Engineer: The target is a bacterial PIN domain protein: MTRVVLDTNIFISAILSPKSKAASIVKLVLDGKLHLVIAPAMWKELYAVLQYPKLQTLMKGNDVSMDEVKDLLYKIERIAITVPGAKKVDRTKKDVSDNMFLASAVEGKADFIVSGDSHLKEVKAFQGVEIVSPDVFIKMVRRE

The starting nanobody, numbered sequentially rather than by an antibody scheme, is: EVQLVESGGGLVQAGGSLRLSCVASGITVEYSAIAWYRQPPGNERDWVATIVDDQTNYADSVKGRFTVSRDNAKNTLYLQMNSLEPEDTATYYCWDKIRRIWGQGTLVTVSS

This is the structural model for those sequences.
Amino acid sequence: MTRVVLDTNIFISAILSPKSKAASIVKLVLDGKLHLVIAPAMWKELYAVLQYPKLQTLMKGNDVSMDEVKDLLYKIERIAITVPGAKKVDRTKKDVSDNMFLASAVEGKADFIVSGDSHLKEVKAFQGVEIVSPDVFIKMVRRE
Amino acid sequence: EVQLVESGGGLVQAGGSLRLSCVASGITVEYSAIAWYRQPPGNERDWVATIVDDQTNYADSVKGRFTVSRDNAKNTLYLQMNSLEPEDTATYYCWDKIRRIWGQGTLVTVSS
């Protein structure tokens, strides 16, 4: 079963847009077709973003309650592979948050990092972990 | 059933070249993420190269010497290995990153 690290924006997009490619990826995690690798710092970042006033306004506008989001994240936490995400990585000079995703992927033996972020995608691959867009990723997993 | 079958391994002198093949069945290599790994004698498997959506990625130890390519019509991946060194001696494997399936491997021995 494929192991993945998901960018914070993948979770946000899935929460706001149930028909998005991001939502399809999160559904594969919930259905046990993908193993999510995650670190405490990723949870912290996700919860911080969810408290932004702009995002809470968007959630209300899309009829999404915080209780529903917390239930979703609790379900994900129960099935996720938790890693420290603290390993030092050599690609780090410029962006500390990118290192968290790279470190977590190596620690959890992830096959992919799924991200729309141009900075992460510019890395392309790290120690056998491929960094791919949601579009590329969903195309590969739906072709099974 | 998904299968990956490697071939093309053998004995080669340092500085020489080999081309490995990985023939896939049960999947379409064009829509897959297939990687080459190698296992030196007495060691763990190390990542060598991957092809994903026409992008190729390489381990630092093989950049400039190894090239991965794909022939979609033959449902086959290739690993062209040039300027071989004794440290490249290993069993080389294909790995389907989506289905987490290994091939059987092909042995490459590089002599001094």

Analyst: All structures and outcomes here are computed predictions, with no experiments behind them.

Engineer: Is the first trial, S32V+K97F in the binder, bad news for binding?

Analyst: Yes, the prediction is very bad news, so the starting design remains the current lead. In CDR3, Lys97 hydrogen-bonds to the target backbone at Asp111 and Gly128 and rests against Phe112 and Glu130. In CDR1, Ser32 only grazes target Met140. The variant has no reliable binding pose. Phenylalanine cannot supply lysine's hydrogen bonds, which may be why.

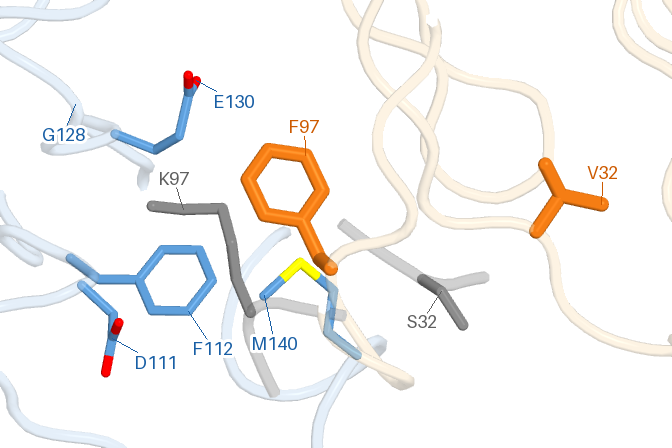
Binder substitutions K97F+S32V, with old side chains gray, new ones orange, and target Asp111, Phe112, Gly128, Glu130 and Met140 blue. Throughout, dashed lines are the polar contacts of just the one model drawn; the text goes by what most predictions agree on, which may be fewer bonds.

Engineer: Would you expect A33F+Q55F to destabilise the complex?

Analyst: Yes, it is likely severely destabilised. Ala33 in CDR1 sits against target Phe112, while Gln55 in CDR2 skims target Lys124. This variant cannot be placed with confidence either. A ring may not fit at position 33, although neither substitution is tested alone.

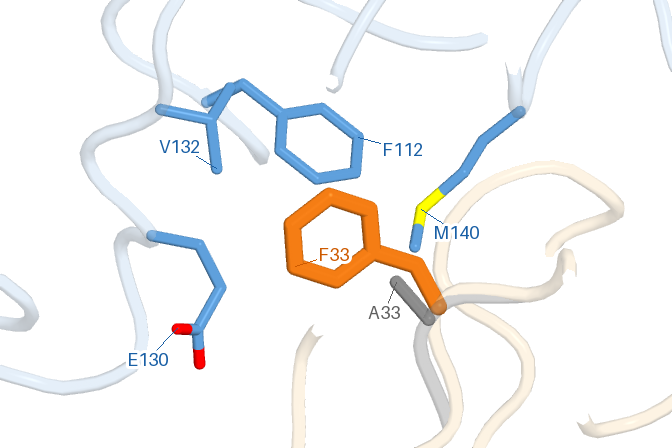
A33F with target Phe112, Glu130, Val132 and Met140.

Engineer: What is the expected effect of T28D+Y31A on binding?

Analyst: It is expected to enhance binding, and becomes the current lead. Both positions are in CDR1. Residue 28 has no lasting target contact before or after, and Ala31 touches target Arg143 as the tyrosine does. Binder Val52 loses its packing against target Glu130. These contacts do not explain the gain.

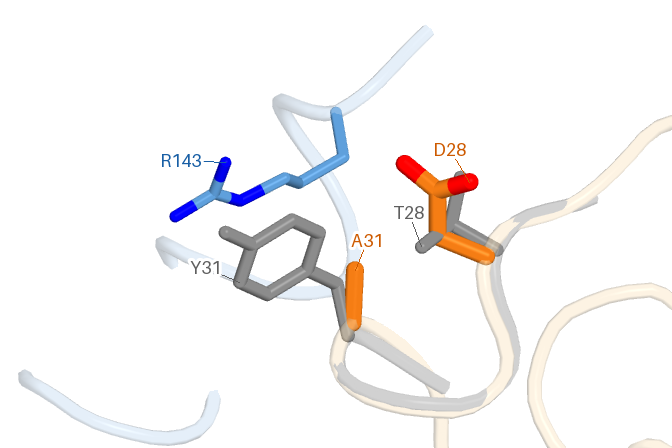
Y31A+T28D with target Arg143.

Engineer: Is adding D53E bad news for binding?

Analyst: No, it is predicted to be neither good nor bad, and is not kept. This CDR2 residue still touches target Val136, and the longer glutamate forms a salt bridge with target Lys139. The cost of shedding water may offset that attraction.

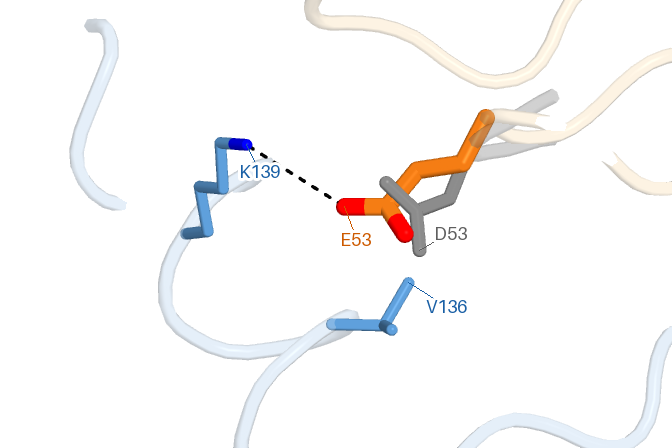
D53E with target Val136 and Lys139.

Engineer: Would V52I+Q55E destabilise the complex?

Analyst: Yes, it likely does, so the current lead stands. In CDR2, Ile52 presses against target Glu130, which valine only brushes, and Glu55 keeps glutamine's contact with target Lys124. Binder Asp53 trades its contact with target Val136 for a salt bridge to Lys139. That trade may be unfavourable, but the cause is unclear.

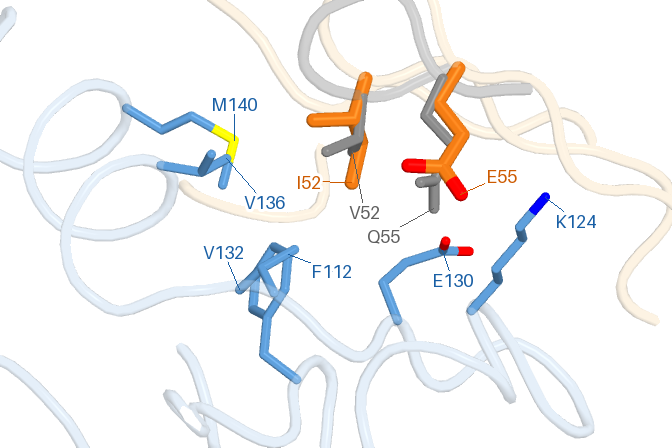
V52I+Q55E with target Lys124, Glu130, Val132 and Val136.

Engineer: In short, what should D53E+K97T do to binding?

Analyst: It is expected to diminish binding greatly, leaving no dependable pose. D53E alone is neutral, which points to K97T. Threonine is probably too short to reach the target backbone at Asp111 and Gly128.

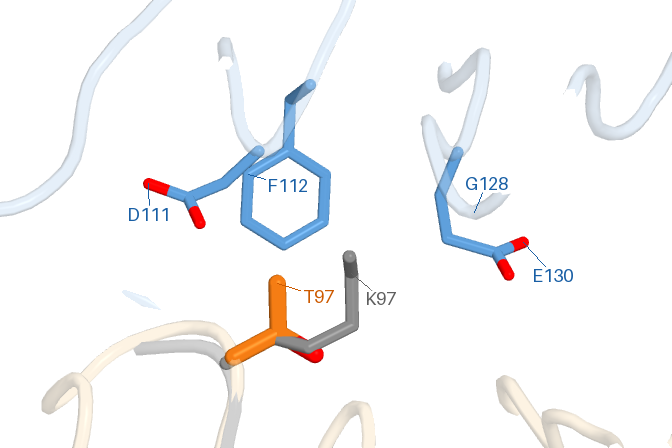
K97T with target Asp111, Phe112, Gly128 and Glu130.

Engineer: Does T50K+K97L spell bad news for binding?

Analyst: Yes, very bad news in the prediction, again without a credible pose. The pair removes both the hydrogen bond from CDR2 Thr50 to target Glu130 and the Lys97 bonds to the target backbone. Leucine offers hydrocarbon bulk but no amino group, though either substitution could be responsible.

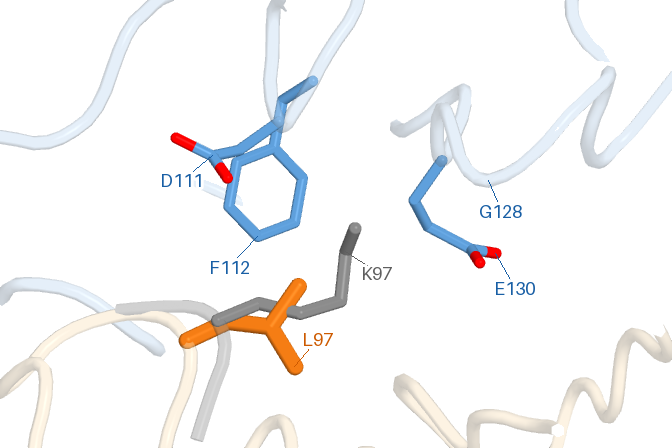
K97L with target Asp111, Phe112, Gly128 and Glu130.

Engineer: Would you expect a less stable complex with S32D+N57R?

Analyst: No, stability likely stays about the same, and the pair is set aside. In CDR2, Arg57 replaces asparagine's hydrogen bond to target Glu130 with a salt bridge and bonds to the target backbone at Lys124 and Ile131. Binder Asp32 remains marginal, while Lys97 loses its bond to target Asp111, possibly cancelling the gains.

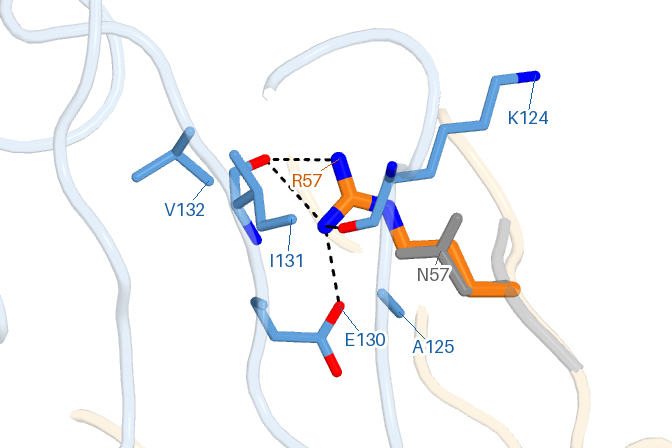
N57R with target Lys124, Ala125, Glu130 and Ile131.

Engineer: What effect on binding is expected from W95R?

Analyst: It is expected to enhance binding, and joins the current lead. Trp95 in CDR3 scarcely reaches target Asp111, and arginine makes no persistent contact, so the benefit looks indirect. Binder Lys97 gains a salt bridge with target Glu130, and binder Ile98 gains contact with target Val141. These may outweigh binder Arg100 approaching the target's likewise positive Arg3.

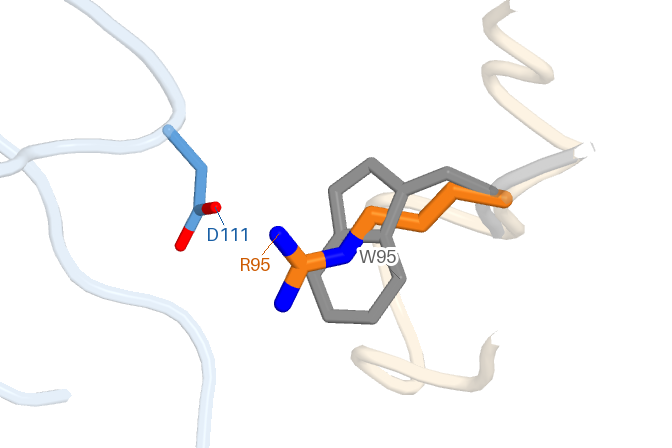
W95R with target Asp111.

Engineer: Is A33G+Q55E bad news for binding?

Analyst: Yes, predicted binding is far worse. Binder Glu55 adds a salt bridge with target Lys124, but Gly33 loses alanine's contact with target Phe112 and merely grazes Met140. Removing the methyl group may leave a gap or loosen the backbone.

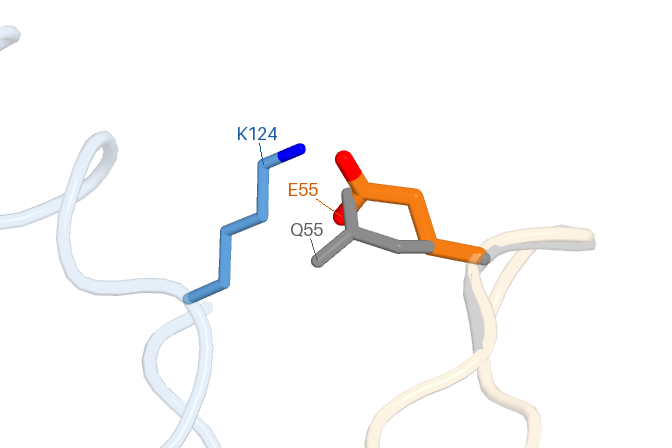
Q55E with target Lys124.

Engineer: Would A31D+D53S destabilise the complex?

Analyst: No, stability is likely about unchanged, so the current lead stays. Binder Asp31 turns a faint contact with target Arg143 into a salt bridge, and Ser53 preserves the contact with target Val136. Once more, an extra charge pair comes without a clear benefit.

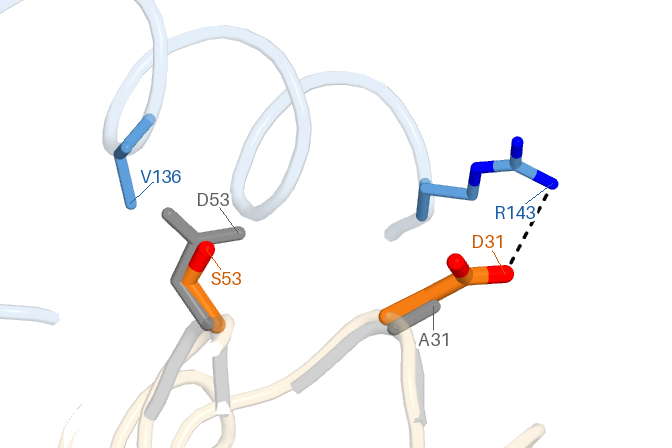
A31D+D53S with target Val136 and Arg143.

Engineer: How is I98Y expected to affect binding?

Analyst: It is expected to diminish binding. In CDR3, tyrosine retains isoleucine's backbone hydrogen bond to target Thr2 and its contacts with Phe112, Met140 and Val141, adding packing against Thr2 and Phe137. However, framework Trp47 loses contact with target Ala125 and Gln127. The larger ring may shift the binder at that patch's expense.

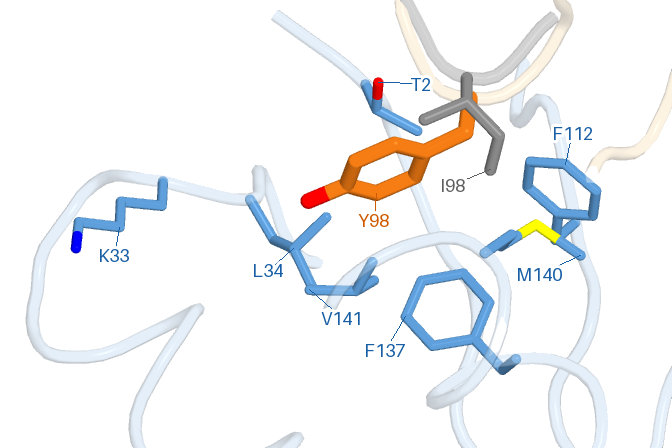
I98Y with target Thr2, Phe112, Phe137, Met140 and Val141.

Engineer: Would A33G+V52I be bad news for binding?

Analyst: Yes, the predicted loss is large. Binder Ile52 keeps target Met140 and adds Glu130, but Gly33 loses target Phe112 and Asp53 loses target Val136. Both Gly33 variants fare very poorly, suggesting the methyl group matters, although each carries a second substitution.

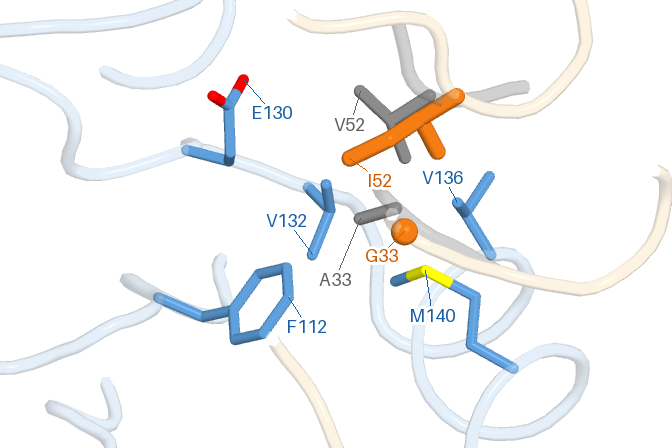
V52I+A33G with target Phe112, Glu130, Val136 and Met140.

Engineer: Do you expect S32V+V52Y to destabilise the complex?

Analyst: No, it is likely about as stable, and is not adopted. Binder Tyr52 extends beyond target Met140 to Glu130, Val132 and Val136, while Val32 stays peripheral. Binder Asp53 and Gln55 lose their packing, and Lys97 its bond to target Asp111, perhaps balancing the broader contact. Tolerance of S32V here also points to K97F in the first trial.

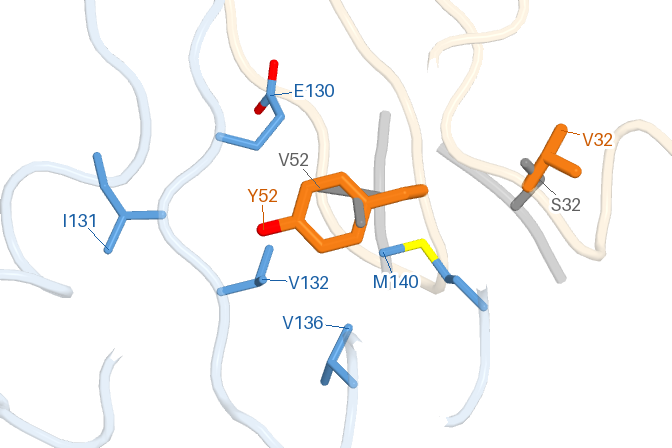
V52Y+S32V with target Glu130, Val132, Val136 and Met140.

Engineer: What is the expected effect of V52L+D53N?

Analyst: It is expected to have essentially no effect on binding, and is not kept. Binder Leu52 exchanges target Met140 for Glu130 and Val132, Asn53 still touches target Val136, and Gln55 loses target Lys124. The packing seems rearranged without being improved.

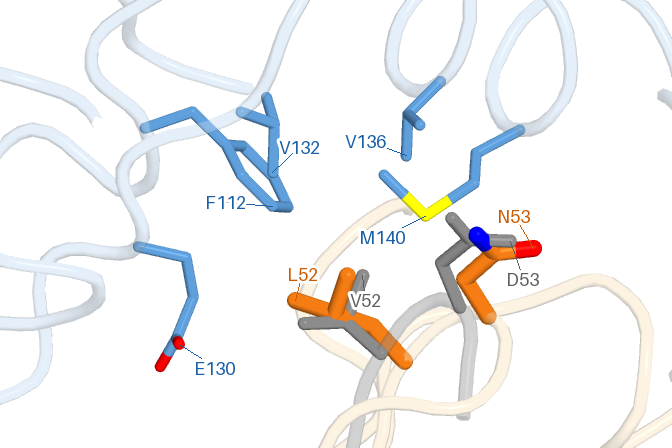
V52L+D53N with target Glu130, Val132, Val136 and Met140.

Engineer: Which design is best overall?

Analyst: The one carrying T28D+Y31A+W95R, which has a confidently modelled interface and is predicted to bind better than the start: EVQLVESGGGLVQAGGSLRLSCVASGIDVEASAIAWYRQPPGNERDWVATIVDDQTNYADSVKGRFTVSRDNAKNTLYLQMNSLEPEDTATYYCRDKIRRIWGQGTLVTVSS

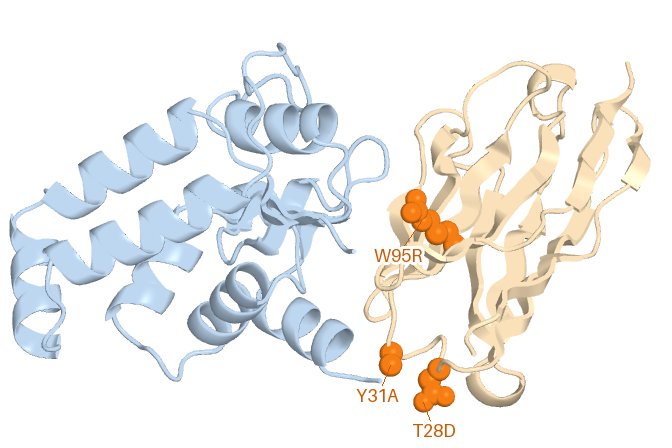
The final complex, with the target pale blue, the binder pale orange and the T28D+Y31A+W95R side chains as orange spheres.

Engineer: What does this target want from a binder?

Analyst: The predictions favour a long, positive hydrogen-bond donor at binder position 97, where lysine reaches target Glu130 and the backbone of Asp111 and Gly128. Against target Phe112, they favour the binder's small Ala33 and aliphatic Ile98, the latter also covering target Met140 and Val141.

Binder Thr50 and Asn57 supply hydrogen bonds to target Glu130. Binder Trp47 lies against the target loop around Gln127, and Arg100 pairs with target Asp111, though neither is varied. The favoured substitutions are peripheral: Arg95, and Asp28 together with Ala31. Binder positions 32, 52, 53 and 57 accept some alternatives without gain.

The predictions argue against replacing Lys97, putting glycine or phenylalanine at 33, or enlarging Ile98 to tyrosine. Ile52 and Glu55 also appear only in losing pairs. A new salt bridge or a broader contact does not by itself improve predicted binding, so check which existing contacts it displaces.